The target is a Lachnospiraceae acylphosphatase: MNKKIRRRFCFKGHVQGVGFRYKTYYLAQKYNVTGWVQNEFDGSVTSEVQGDEVSVDLILQALFNDRYIRIDDMETKALPLEENERGFAMRN

The starting antibody Fv, its heavy chain (HC) and light chain (LC) each numbered sequentially: VH: QVQLVESGGGLVKPGGSLRLSCAASGFDTDLFPMTWIRQAPGQGLEWVSYITPDGDRKYYADSVKGRFTISRDNAKNSLFLQMNSLRVEDTAVYYCARPRLVDMRLVWGQGTTVTVSS VL: DIQMTQSPSSLSASVGDRVTITCRASQSIGNNLNWYQQKPGKAPKLLIYAGSSIASGVPSRFSGSGSGTDFTLTISSLQPEDFATYYCQQAYIYFPWTFGQGTRLEIK

Here is the predicted structure of the unmutated complex.
């Protein structure tokens, strides 16, 4: 039985201008997770992802595996579930 | 059942080289990153190196950069650590471990012992 | 980098005692902390993850608490098999991975 979780991530490295937000959106659809992803002015990418623990882990693995995305570091924060959240948004 | 079995440890003189191996089973190895963590005699745990699932990205602790190389062969479910220019302070039990990215929790192997001594 | 400082470095206690081990992070890490038990000659074993979540198969006498910078592992009634060294691990920044220096628990 997979535990449902919500996490905020901050990705640092060569993560903007490389399709990061589009790939995260695609992966969210594939694994049926909700949340959002957003570029930050400092060049990082921030995302909140909610879904089963295995699906969230698979999304992270796919992002680390991408040939064009270079993740130099990542910060995580566990968050409370958002009971009414639907879909996954690319934010500007 | 996840299993990680390290091998290749031994006694080596300073300046020498050694290659460690880790045989992984019980999970899809190409879906997970892998890491090496070491423990010097009577000391705590020190992270050594990390490799992405496809093997394209590699990260090293400052203490081993330029001397150690992590690699993997997913077809053989194997992780490797090539250790060159070994120093006495590299003496440790070396653990292969599989992290979960979501919370960094580790599944550990049994360890293999490296002794660097003249 | 995040430094993790455990205290005490070692302690002795009797079977049945309540034991508390602490871990302090050099900056706030939320609840992103794991605890491991390591017995002599063995690999570390996960006890607690995400600050207070108990790993599968771990006895209920083990509990984790805290958030931010200060974390506690508690053994409510010490058993003979709990002789081990205990390590905390920050789970907030991925590179470099850092651990506490360990707490060695001896049974009187």
């Amino acid at each position: 039985m997979n535990k449902k979780i919500r996490r905020r991530f901050c990705f640092k490295g060569h993560v903007q201008g490389v399709g990061f937000r589009y790939k995260t959106y695609y992966l969210a659809q594939k694994y049926n997770v909700t949340g959002w992803v957003q570029n930050e002015f400092d060049g990082s990418v921030t995302s909140e992802v909610q879904g089963d623990e295995v699906s969230v882990d698979l999304i992270l693995q796919a992002l680390f595996n991408d040939r064009y995305i270079r993740i130099d570091d990542m910060e995580t924060k566990a968050l409370p579930l958002e009971e009414n959240e639907r879909g996954f948004a690319m934010r500007n | 059942q996840v299993q990680l079995v390290e091998s290749g440890g031994g006694l080596v003189k300073p300046g020498g080289s050694l290659r460690l191996s880790c045989a992984a089973s019980g999970f899809d190895t190409d879906l997970f990153p892998m890491t090496w963590i070491r423990q010097a005699p009577g000391q705590g745990l020190e992270w050594v190196s990390y490799i992405t699932p496809d093997g394209d990205r590699k990260y090293y602790a400052d203490s081993v950069k330029g001397r150690f190389t992590i690699s993997r062969d997913n077809a053989k479910n194997s992780l490797f650590l090539q250790m060159n220019s070994l120093r006495v302070e590299d003496t440790a039990v070396y653990y292969c471990a599989r992290p979960r990215l979501v919370d960094m929790r580790l599944v550990w192997g049994q360890g293999t012992t490296v002794t660097v001594s003249s | 980098d995040i430094q993790m400082t455990q205290s005490p470095s070692s302690l002795s206690a009797s079977v049945g005692d309540r034991v508390t081990i602490t871990c302090r992070a050099s900056q706030s890490i939320g609840n992103n902390l794991n605890w491991y038990q390591q017995k002599p000659g063995k690999a570390p074993k996960l006890l607690i993850y995400a600050g207070s979540s108990i790993a599968s198969g771990v006895p209920s006498r083990f509990s984790g608490s805290g958030s931010g910078t200060d974390f506690t592992l508690t053994i409510s009634s010490l058993q003979p098999e709990d002789f081990a060294t205990y390590y905390c691990q920050q789970a907030y920044i991925y590179f470099p991975w850092t651990f506490g220096q360990g707490t060695r628990l001896e049974i009187k």

All structures here are computed, so every effect on binding is a prediction rather than a measurement.

## HC R100I

HC Arg100, in CDR-H3, forms a salt bridge with target Glu53. How does the R100I variant stack up against the starting design?

Result: Ahead in predicted binding, so it becomes the current lead. Ile100 only grazes target Asp57, and HC Val102 loses a backbone hydrogen bond to target Arg7. These contacts do not explain the gain.

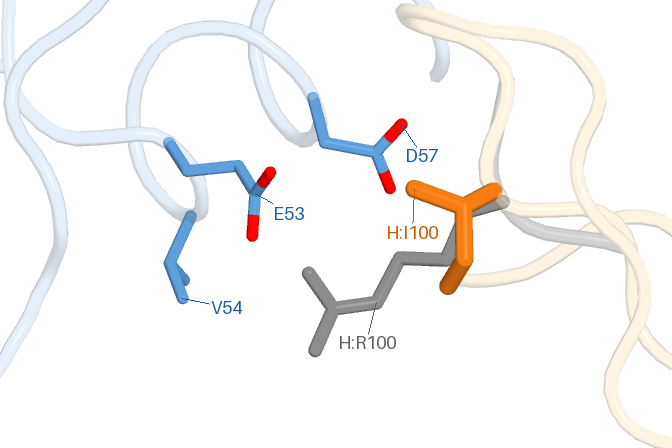
HC R100I, with the old side chain gray, the new one orange, and target Glu53, Val54 and Asp57 blue. Each close-up shows one of several predicted models, with close polar atoms joined by dashes; some don't hold up in repeat predictions, and the text doesn't count them.

## HC R57Y

HC Arg57, in CDR-H2, hydrogen-bonds to the target backbone at Arg67 and Ile69 and rests against Arg70. If only improvements are worth keeping, does R57Y qualify?

Result: It does not; predicted binding falls sharply. No reliable pose emerges. Tyrosine probably cannot replace a flexible, positive side chain among backbone carbonyls.

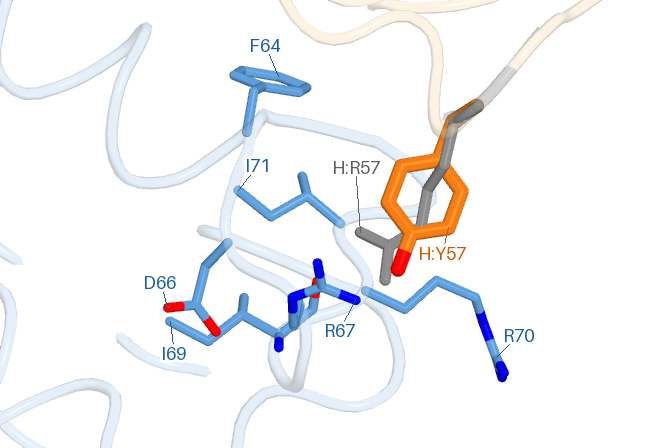
HC R57Y laid onto the earlier pose, with target Arg67, Ile69 and Arg70.

## HC R57K

R57K puts another positive residue in place of that backbone-binding arginine. What is its predicted effect on binding?

Result: Neutral, and Arg57 stays. Lysine bonds to the target backbone at Phe64, Asp66 and Ile69, suggesting that either long, positive donor serves.

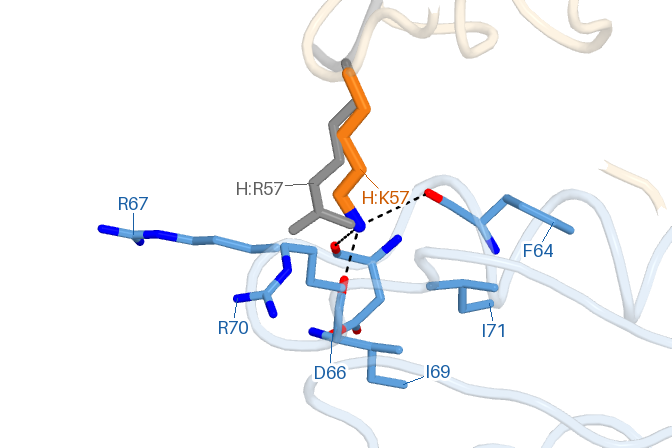
HC R57K with target Phe64, Asp66, Arg67 and Ile69.

## HC L31G

HC Leu31, in CDR-H1, hydrogen-bonds through its backbone to target Gln61. True or false: L31G would outperform the current lead?

Result: False; it is expected to bind less well. Gly31 merely brushes target Leu58. HC Asp54 loses its backbone bond to target Asn65, and LC Phe95 lets go of target Asp73. Glycine's flexibility may unsettle the wider fit.

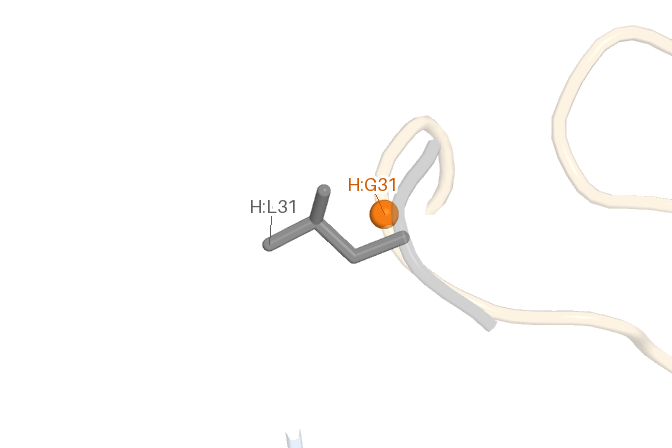
HC L31G, the old binder laid onto the new pose, with no target residue close enough to draw.

## HC D103M

HC Asp103, in CDR-H3, sits near target Glu53, another negative charge. Where does D103M stand against the current lead?

Result: Far behind in modelled binding. Met103 lies against Glu53, and HC Val102 and Met104 gain packing, but LC Tyr94 and Phe95 lose contacts with target Asp73. Those losses may outweigh the relief from repulsion, or aspartate may support the loop's shape.

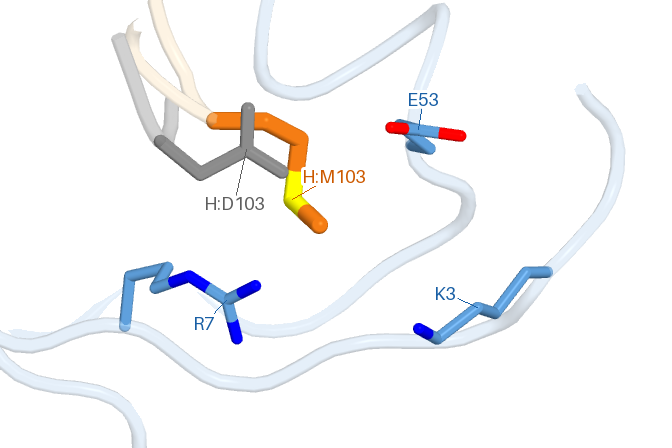
HC D103M with target Lys3, Arg7 and Glu53.

## HC D54N

HC Asp54, in CDR-H2, rests on target Asn65 and bonds to it through its own backbone. Does D54N qualify as an improvement?

Result: No; predicted binding is flat, and Asp54 stays. Asn54 adds hydrogen bonds to Asn65, but these may only repay the cost of displacing water.

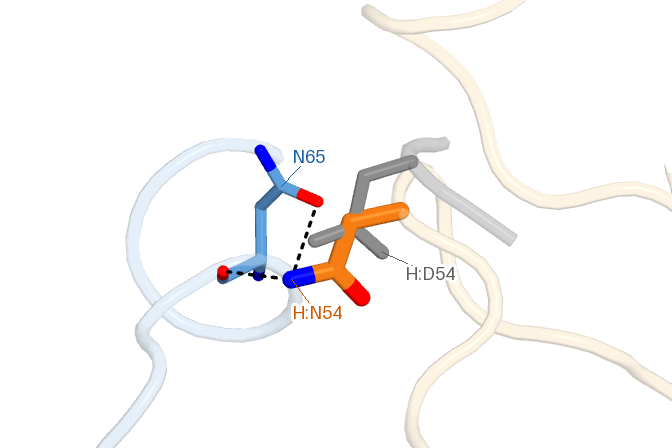
HC D54N with target Asn65.

## HC I100K

HC Ile100 makes only glancing contact with target Asp57. What is the effect of restoring a positive charge with I100K?

Result: Negative for computed binding. Lysine also just skims Asp57, forming no salt bridge, though HC Val102 gains packing there. Since isoleucine beats both arginine and lysine, the loop may prefer a branched, nonpolar residue here.

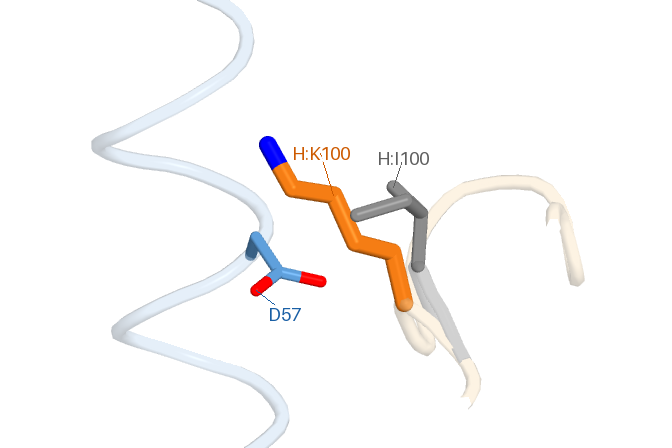
HC I100K with target Asp57.

## HC T52N

HC Thr52, in CDR-H2, scarcely reaches target Phe64 and Asn65. True or false: T52N would beat the current lead?

Result: True; predicted binding improves, and the edit joins R100I in the current lead. Asn52 hydrogen-bonds to Asn65, probably because its amide extends a little farther than threonine's hydroxyl.

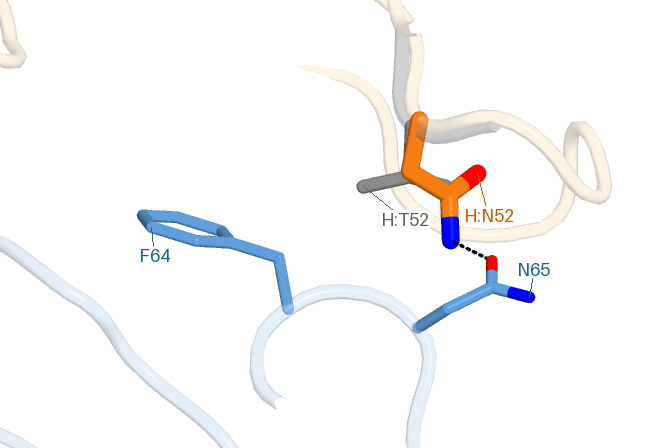
HC T52N with target Phe64 and Asn65.

## HC D54Y

HC Asp54 now holds target Asn65 through packing and both side-chain and backbone hydrogen bonds. How does D54Y compare with the current lead?

Result: Behind it in predicted binding. Tyr54 keeps the packing but loses the bonds. Given that asparagine is tolerated, this spot seems to need a compact polar group more than a charge.

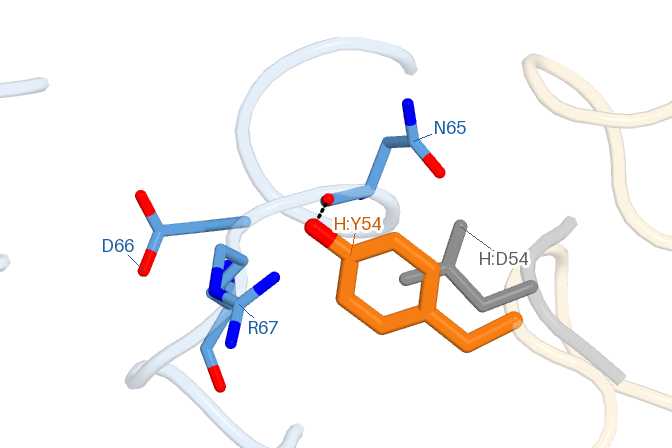
HC D54Y, the old binder laid onto the new pose, with target Asn65, Asp66 and Arg67.

## HC P33V

HC Pro33, in CDR-H1, leans against target Gln61. On a budget reserved for improvements, does P33V make the cut?

Result: It does; modelled binding rises, and the current lead takes up the edit. Val33 makes a backbone hydrogen bond to Gln61. Proline has no backbone NH, so supplying that donor is a plausible reason.

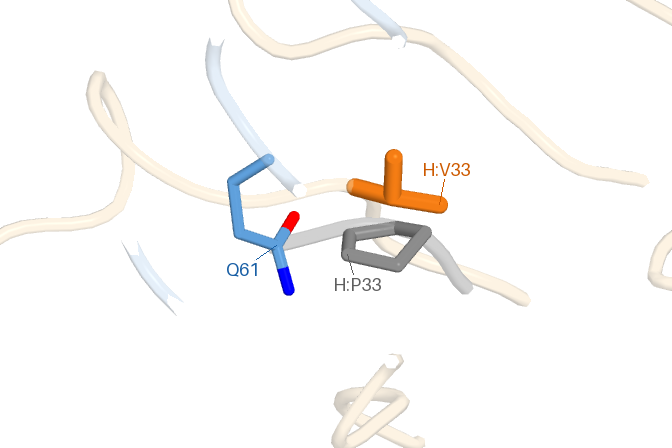
HC P33V with target Gln61.

## LC A91G

LC Ala91, in CDR-L3, lightly touches target Thr76. Which word describes the effect of A91G?

Result: Neutral for predicted binding, so Ala91 stays. Gly91 only brushes target Met74, and the missing methyl apparently matters little.

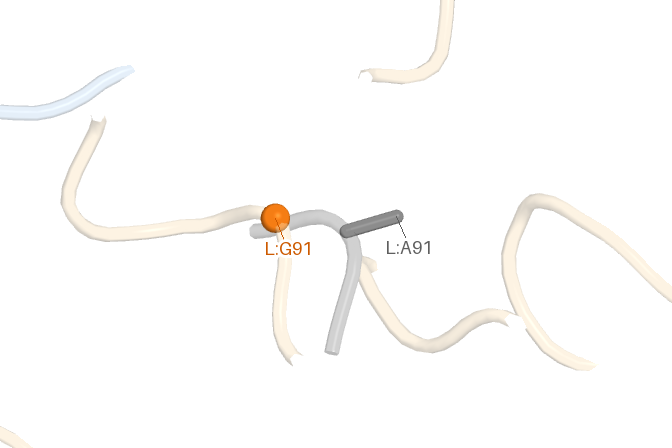
LC A91G, with no target residue close enough to draw.

## LC N32D

LC Asn32, in CDR-L1, hydrogen-bonds to the backbone of target Thr76. True or false: N32D would outdo the current lead?

Result: False; they are predicted to tie, and Asn32 stays. Asp32 forms a salt bridge with target Arg7 instead, while HC Arg57 gains a bond to the backbone of target Ile69. The exchange seems to be an even one.

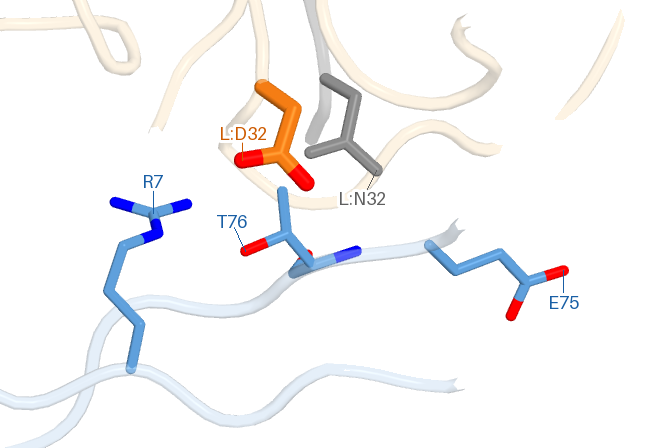
LC N32D with target Arg7, Glu75 and Thr76.

## LC N32Y

N32Y replaces the same amide, bonded to target Thr76, with an aromatic side chain. How does this variant measure up to the current lead?

Result: Roughly level in computed binding, and it is not kept. Tyr32 lies against target Met74 and bonds to its backbone. LC Ile93 and Tyr94 gain contacts, HC Arg57 trades a bond, and HC Val102 loses packing against target Arg7. Gains and losses appear to cancel.

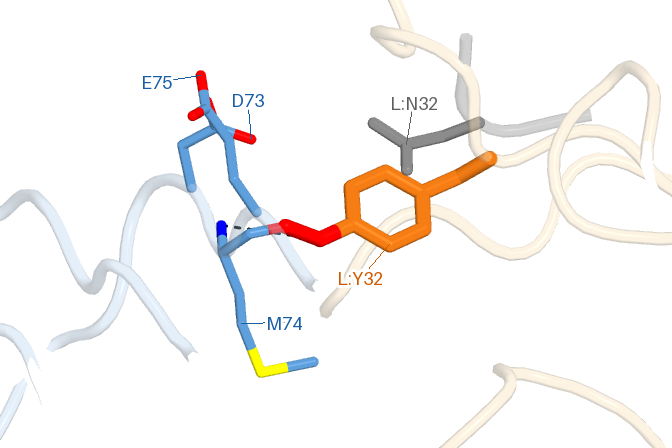
LC N32Y, the old binder laid onto the new pose, with target Asp73, Met74 and Glu75.

## HC L101D

HC Leu101, in CDR-H3, nestles against Leu60, Gln61 and Phe64 on a target helix, its backbone bonded to Asp57. Does L101D earn a place as an improvement?

Result: No; predicted binding drops steeply. The variant yields no trustworthy pose. Aspartate would likely forfeit the nonpolar packing and bury a negative charge near Asp57.

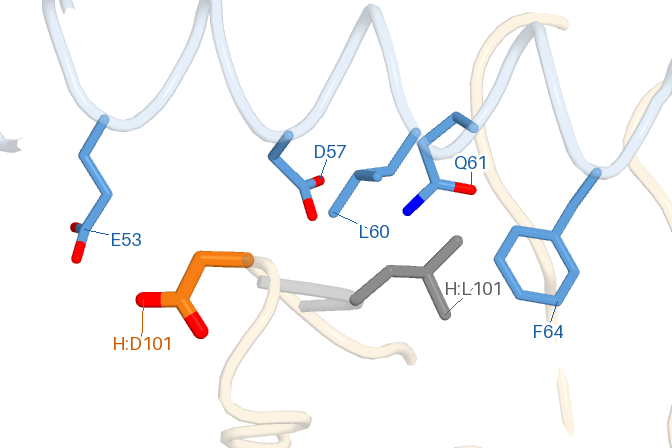
HC L101D laid onto the earlier pose, with target Asp57, Leu60, Gln61 and Phe64.

## HC P53N

HC Pro53, in CDR-H2, sits against target Asn65. What is P53N's expected effect on binding?

Result: Negative. Asn53 still rests on Asn65, so the contacts offer no explanation. Proline's rigidity may help position its hydrogen-bonding neighbours.

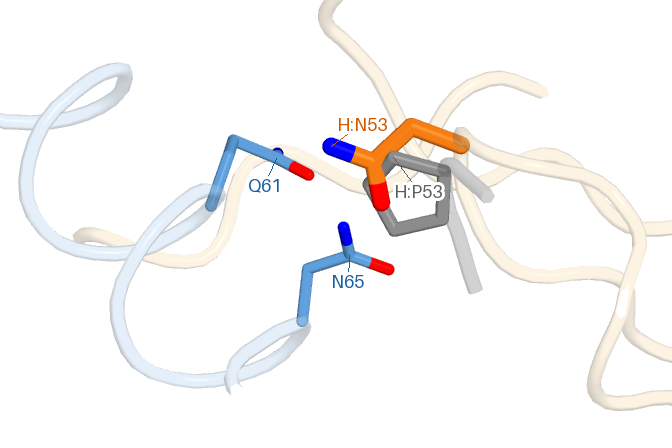
HC P53N with target Gln61 and Asn65.

## HC N52Q

HC Asn52 hydrogen-bonds to target Asn65. True or false: the longer amide of N52Q would outperform the current lead?

Result: False; it is predicted to underperform. Gln52 loses that bond and only grazes target Phe64, while HC Asp54 also loses a bond to Asn65. The extra methylene probably carries the amide out of position.

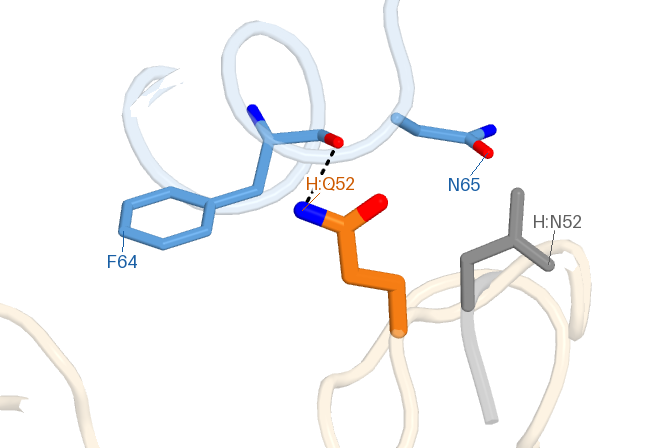
HC N52Q with target Phe64 and Asn65.

## What this target wants

The best design carries HC R100I, T52N and P33V, has a confidently modelled interface, and is predicted to bind far better than the start: VH: QVQLVESGGGLVKPGGSLRLSCAASGFDTDLFVMTWIRQAPGQGLEWVSYINPDGDRKYYADSVKGRFTISRDNAKNSLFLQMNSLRVEDTAVYYCARPILVDMRLVWGQGTTVTVSS VL: DIQMTQSPSSLSASVGDRVTITCRASQSIGNNLNWYQQKPGKAPKLLIYAGSSIASGVPSRFSGSGSGTDFTLTISSLQPEDFATYYCQQAYIYFPWTFGQGTRLEIK

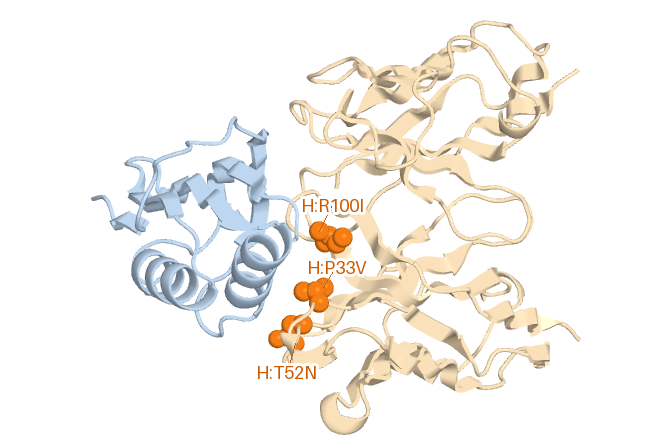
The final complex, with the target pale blue, the binder pale orange and the changed side chains as orange spheres.

The predictions favor a heavy-chain grip on the target's helix, with nonpolar HC Leu101 against target Leu60 and Phe64. They favor valine at HC 33, whose backbone can bond to target Gln61, and isoleucine over a positive residue at HC 100. Around target Asn65, they prefer asparagine at HC 52, proline at 53 and a small polar residue at 54, with a long, positive donor at 57 reaching the target backbone.

HC Val102 adds packing, HC Arg105 pairs with target Glu53, and LC Tyr92 and Tyr94 rest on a target strand, though no variant tests these positions. LC 32 and 91 accept the edits tried without benefit.

The predictions argue most strongly against aspartate at HC 101, tyrosine at HC 57 and methionine in place of HC Asp103, despite that aspartate's apparent charge conflict. They also discourage glycine at HC 31, a longer amide at HC 52 and a bulky ring at HC 54.